# Mutating a minibinder against a Mesorhizobium DUF309 protein

A tryptophan on one of the target's helices was the landmark of this site, with acidic side chains, a tyrosine and a proline-containing loop nearby. The target was a DUF309 domain-containing protein from Mesorhizobium, and its partner was a 65-residue minibinder. Every structure and outcome here was computed, and none was confirmed by experiment.

Target sequence: MAVAIDEALSSNEFRWGIDLFNHGYYWEAHEAWEPIWHAAKQSTQHRLLFKGLILLAAAGVKLREGKRVAAARHATRAATLFRQVTDLPNRGFEAALGMKTAALAVYAEAAKTSPAVLRESMPGQPEPVFDFILAPKSESG

Starting binder: MLSLKERMVRLLRREVERFARERGANDARARAEIRSLIELLKRYGLDEEIAEAEELFERVVRERA

This is the structural model for those sequences.
Amino acid sequence: MAVAIDEALSSNEFRWGIDLFNHGYYWEAHEAWEPIWHAAKQSTQHRLLFKGLILLAAAGVKLREGKRVAAARHATRAATLFRQVTDLPNRGFEAALGMKTAALAVYAEAAKTSPAVLRESMPGQPEPVFDFILAPKSESG
Amino acid sequence: MLSLKERMVRLLRREVERFARERGANDARARAEIRSLIELLKRYGLDEEIAEAEELFERVVRERA
């Protein structure tokens, strides 16, 4: 159980979702993270982290659609979950994300109040709506 | 997951073909985005699936340099 949960943060699905998120493919990041969220039933902090990431990606989708109220709702929920993770055992999470979960909560809050500039998107041309990236620390594993 | 990776490969092919057709207007940004997408897909084992698109992209970049 603990080994399987630790493997979630090094899984291809987790890292694929990170890379998709960083490139602005928010719907796809959401899809990439859903299976690992479902698989993390035995770990509260992992489920909260993955659900928070899914909600942050959903906020990105809504921002790109110009739906600011829905985006803020998702971002607020994500920030709440990241704060809860911060108060739980979370060894290895900073290395997997490239930042502390408390910092991620701050970034999620900023997204809900920032008028992230929504540019017109051509089909197939993603446009990042967040001022940060998730940068797993490959050397620290 | 398979359909997600397939969608991303098809997206790259379209973006490279569009880049090859459209000269000059926004090529620095488009070039950076396409290169980043190529690197992403290669990281996840899609080298062969994207090889023709990558070759076309690099040829166009050289010709416009």

At the start, the binder's first helix laid Leu4, Lys5 and Met8 against that tryptophan, Trp16, while its second helix contributed Leu40, Leu41 and Tyr44. Each design was made from, and compared with, the best one so far, called the baseline.

## N26E

Binder Asn26 sat in a loop and made no lasting contact with the target. With glutamate there, the design outperformed the starting binder in silico and became the baseline.

Glu26 made no lasting contact either, but the binder shifted. Its Leu4 reached target Asn12 and Glu13, and its Arg14 formed a salt bridge with target Glu28, while the bridge from binder Arg7 to target Glu31 was among the losses. The benefit was probably indirect.

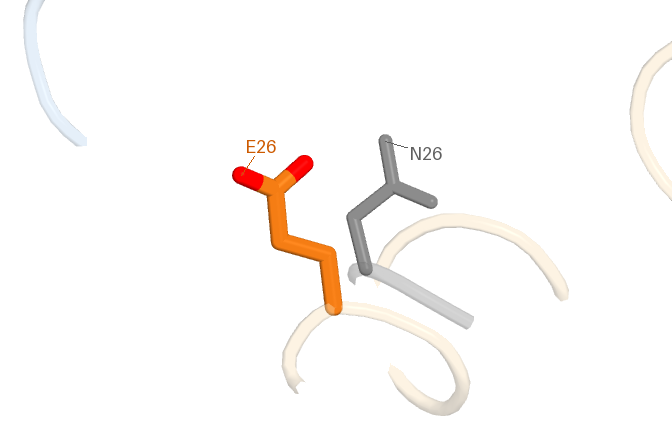
N26E, with the old binder laid onto the new pose, the old side chain gray and the new one orange; target residues, blue in close-ups, are too distant to appear. Each close-up shows one of several predicted models, with close polar atoms joined by dashes; a bond that most other predictions lack is treated as absent in the text.

## L11I

On the binder's first helix, Leu11 rested against target Trp16, Tyr25 and Glu28. Isoleucine left predicted binding about the same, so leucine stayed. Ile11 only grazed Tyr25 and Glu28, and the pose moved again, carrying binder Leu4 over to target Glu28, Glu31 and Ala32. That new packing may have offset what was lost.

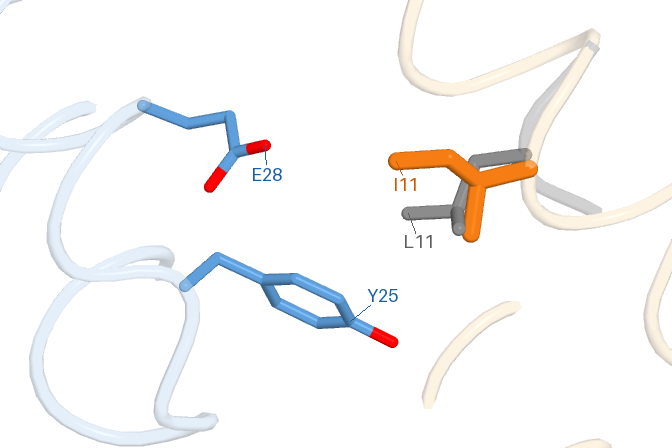
L11I beside target Tyr25 and Glu28, with the old binder laid onto the new pose.

## M8Q

Met8, also on the first helix, lay against target Trp16. The glutamine design was predicted to bind much more tightly and took over as the baseline. Gln8 still leaned on Trp16 and gained no hydrogen bond to the target, so the contacts did not explain the improvement. An amide of similar length may simply have suited this partly polar surface better.

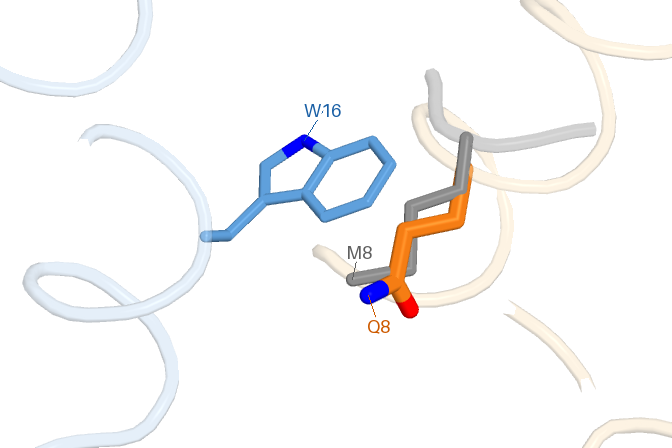
M8Q next to target Trp16.

## Q8R

The newly placed Gln8, in contact with target Trp16, was next changed to arginine. This design underperformed badly in silico and was dropped. No reliable pose emerged, leaving no contacts to interpret. Perhaps a longer, charged side chain could not fit where neutral methionine and glutamine had.

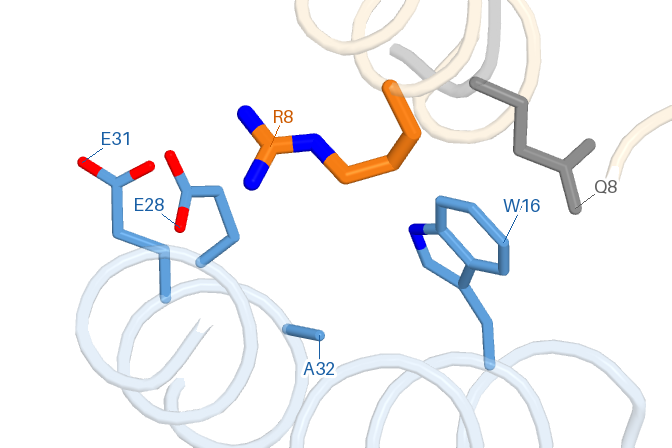
Q8R laid onto the earlier pose, with target Trp16, Glu28, Glu31 and Ala32.

## E33N

From the binder's second helix, Glu33 touched Pro126 in the target's loop. Predicted binding tightened with asparagine, and the mutation joined N26E and M8Q in the baseline. Asn33 kept the proline contact and added a hydrogen bond to target Gln125. That bond was the likely gain, as an amide can donate hydrogen bonds as well as accept them.

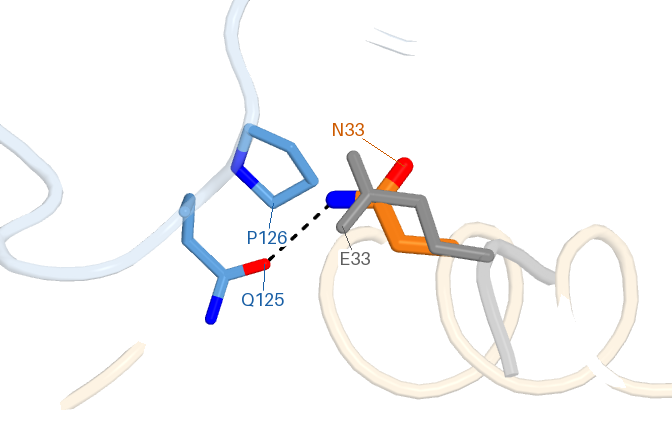
E33N with target Gln125 and Pro126.

## E39R

Glu39, on the second helix, had no steady partner on the target. Reversing its charge made little difference in silico, and the baseline stood. Arg39 found no partner either, which probably explained the tolerance.

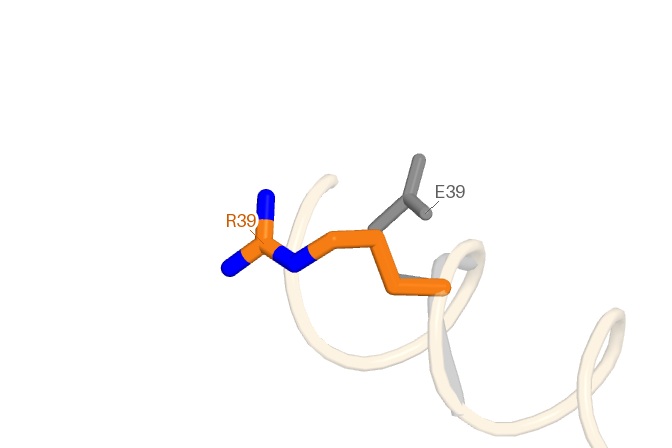
E39R, with no target residue near enough to draw.

## Y44H

Tyr44, on the second helix, packed against target Asn12 and Trp16 and hydrogen-bonded to Asp19 and the Trp16 backbone. With histidine, the binder was predicted to bind far more weakly, so tyrosine was retained. His44 preserved the Trp16 packing and the Asp19 bond but lost the backbone bond and the Asn12 contact. The shorter side chain apparently could not span the same partners.

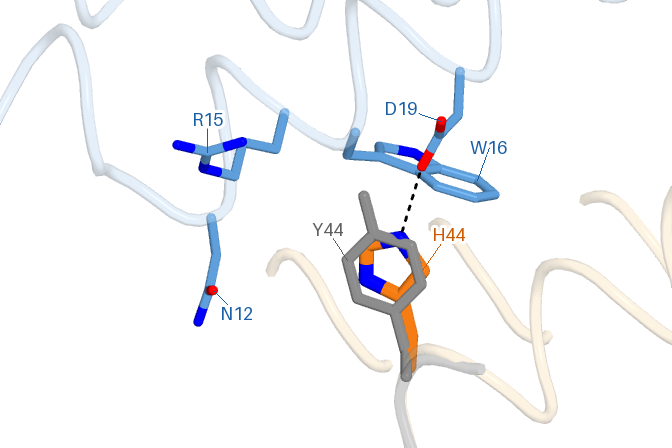
Y44H among target Asn12, Arg15, Trp16 and Asp19.

## N33L

Binder Asn33 hydrogen-bonded to target Gln125 and touched Pro126. Its leucine replacement underperformed the baseline by a wide margin in silico and was discarded. Leu33 lay against target Tyr25, Gln125 and Pro126, but its side chain could not hydrogen-bond. Since glutamate had also trailed asparagine, the position seemed to reward a well-placed neutral polar group over broader packing.

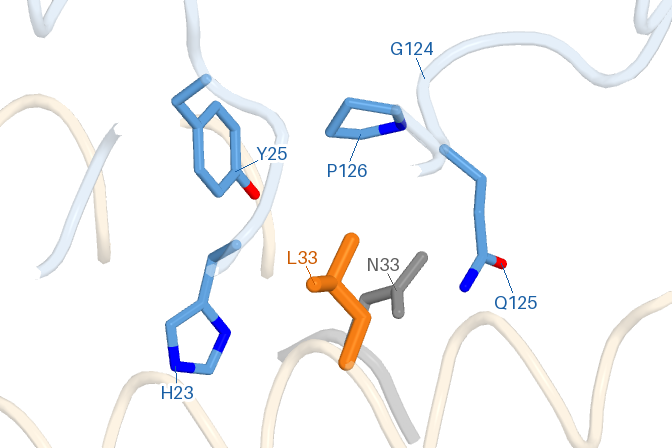
N33L with target His23, Tyr25, Gly124, Gln125 and Pro126.

## L11Q

Glutamine replaced binder Leu11, which had nestled against target Trp16, Tyr25 and Glu28. Much weaker binding was predicted, and leucine remained. Gln11 touched only Glu28, and binder Arg14 lost its salt bridge to that residue. Given that isoleucine had been tolerated even with light contact, hydrophobic character probably mattered more here than exact shape.

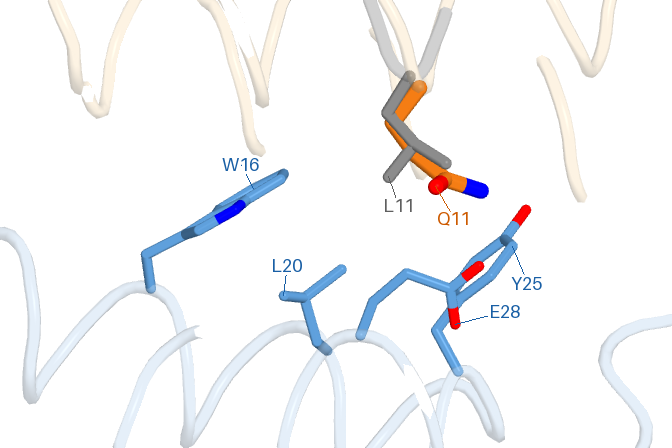
L11Q near target Trp16, Leu20, Tyr25 and Glu28.

## R10E

Arg10 sat on the first helix without consistently touching the target. The glutamate design performed on a par with the baseline in silico and was not adopted. Glu10 likewise stayed out of the interface, so its charge presumably counted for little.

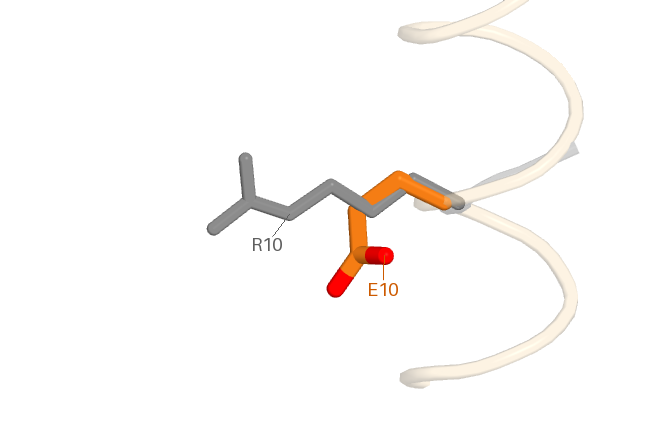
R10E, with no target residue within drawing distance.

## E15Q

Farther along the first helix, Glu15 leaned on target Tyr25. Predicted binding was essentially unchanged by glutamine, and the baseline was kept. Gln15 held the same contact, suggesting that this packing needed no charge. The bridge between binder Arg14 and target Glu28 disappeared without an evident cost.

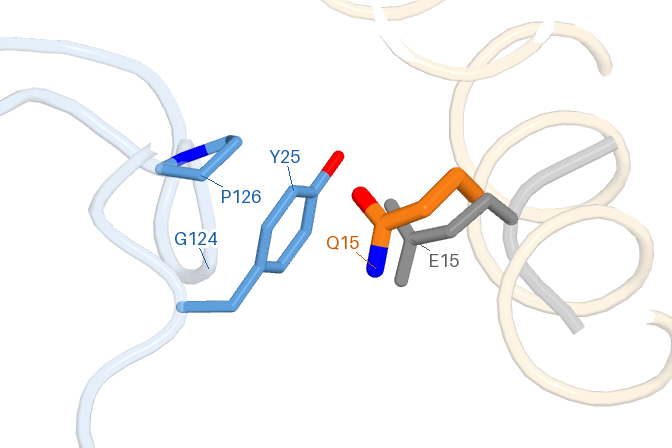
E15Q alongside target Tyr25, Gly124 and Pro126.

## R14E

In the baseline, first-helix Arg14 formed a salt bridge with target Glu28. Switching to glutamate gave a design that underperformed in silico and was set aside. Glu14 had no stable target contact, and binder Asn33 slipped off target Pro126. Because L11I and E15Q had shed the same bridge harmlessly, the penalty may have come partly from bringing a negative charge toward an acidic patch.

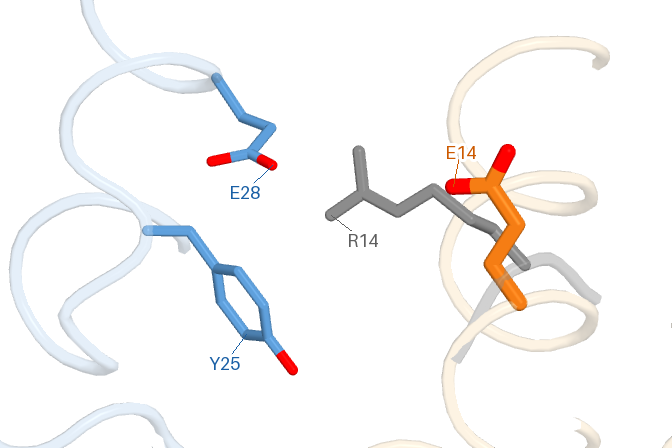
R14E with target Tyr25 and Glu28.

## L4Y

Near the start of the first helix, Leu4 packed against target Asn12, Glu13 and Trp16. The tyrosine design was predicted to bind far more weakly and went no further. It could not be placed on the target with confidence, so crowding by the larger ring was only a plausible guess.

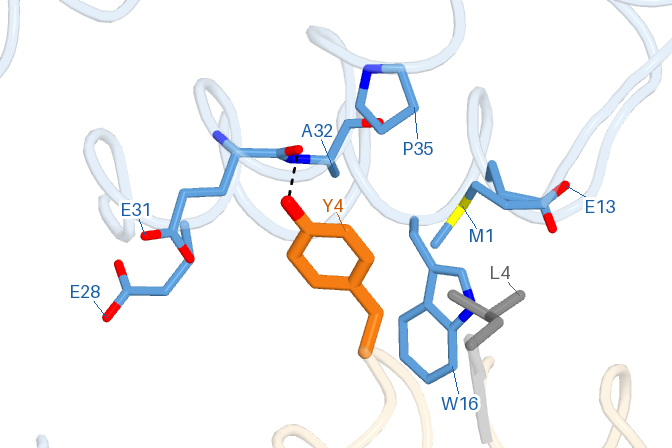
L4Y with target residues including Glu13, Trp16, Glu28, Glu31 and Ala32.

## R18A

Arg18 reached from the first helix to target Gly124, touching it and hydrogen-bonding to its backbone. Trimming it to alanine weakened predicted binding, so arginine stayed. Ala18 made no persistent contact, most likely because a methyl group had neither the reach nor the hydrogen-bond donors to engage the loop.

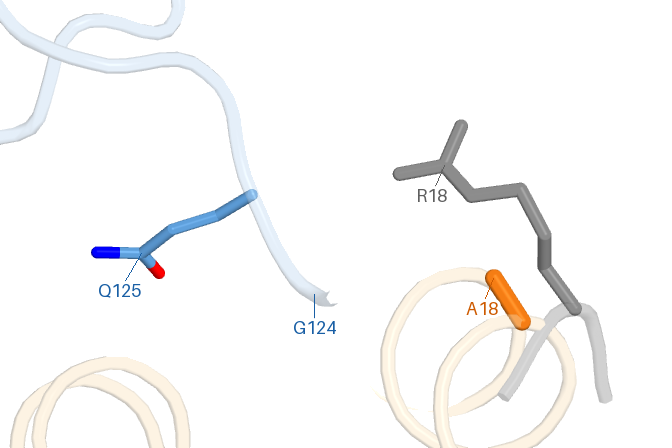
R18A opposite target Gly124 and Gln125.

## R29E

On the second helix, Arg29 lay against target Met122 and formed a salt bridge with Glu127. The glutamate version underperformed in silico and was not carried forward. Glu29 lost the methionine contact and sat close to Glu127, probably turning an attraction into a repulsion.

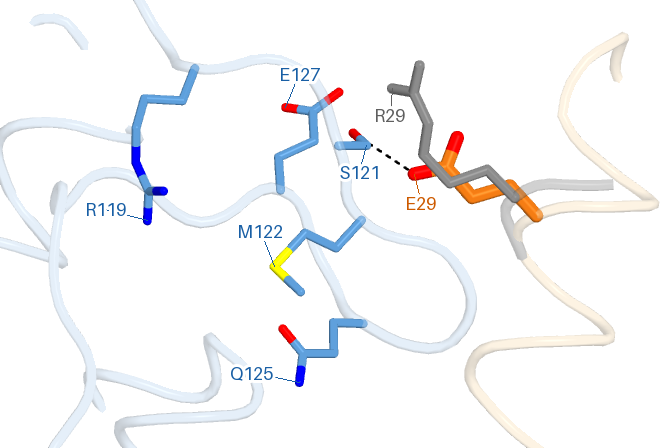
R29E with target Arg119, Ser121, Met122, Gln125 and Glu127.

## Y44F

Phenylalanine removed the hydroxyl from binder Tyr44, which had bonded to target Asp19 and the Trp16 backbone while packing against Asn12 and Trp16. Predicted binding fell steeply, and the baseline held.

Phe44 still packed against target Asn12 and Trp16 and also touched Arg15, but the hydrogen bonds were gone, as was the bond from binder Ser36 to target His23. Together with the histidine result, this suggested that the site needed a polar group at tyrosine's full reach.

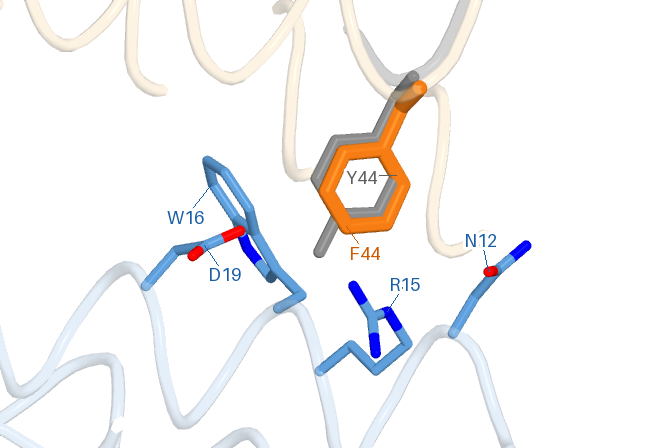
Y44F surrounded by target Asn12, Arg15, Trp16 and Asp19.

## M8Q/N26E/E33N

The best design overall carried M8Q/N26E/E33N and was predicted to bind far more tightly than the starting binder. In its confidently modelled interface, binder Glu26 touched target Met122, a contact not seen when that mutation first appeared.

Final binder: MLSLKERQVRLLRREVERFARERGAEDARARANIRSLIELLKRYGLDEEIAEAEELFERVVRERA

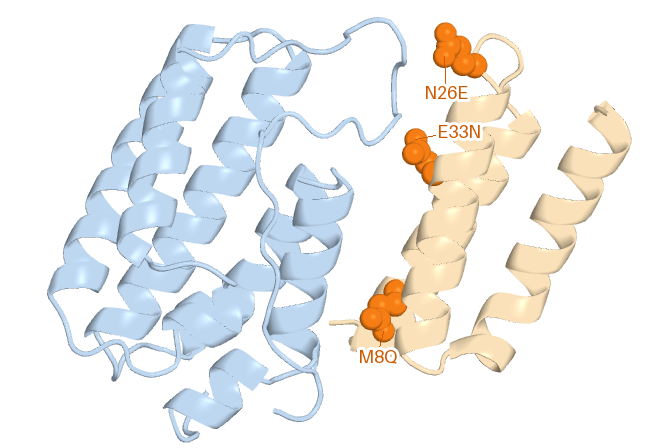
The whole final complex, with the target pale blue, the binder pale orange and the M8Q/N26E/E33N side chains as orange spheres.

## What this target wanted from a binder

The predictions favored surrounding target Trp16 with leucines at binder positions 4, 11, 40 and 41, glutamine at 8 and tyrosine at 44, although 40 and 41 were never varied. Position 11 also accepted isoleucine, whereas 44 appeared to need the hydroxyl that reached target Asp19 and the Trp16 backbone.

Around that core, they favored matched polar partners: binder Asn33 for target Gln125, Arg18 for the target's Gly124 backbone, and Arg14 and Arg29 facing target Glu28 and Glu127. Glutamate was preferred to asparagine at binder position 26, while charge mattered little at 10, 15 and 39.

They disfavored tyrosine at binder position 4, arginine at 8, glutamine at 11, acids at 14 or 29, and mutations that gave up hydrogen bonds at 18, 33 or 44, even when the replacement packed against more of the target.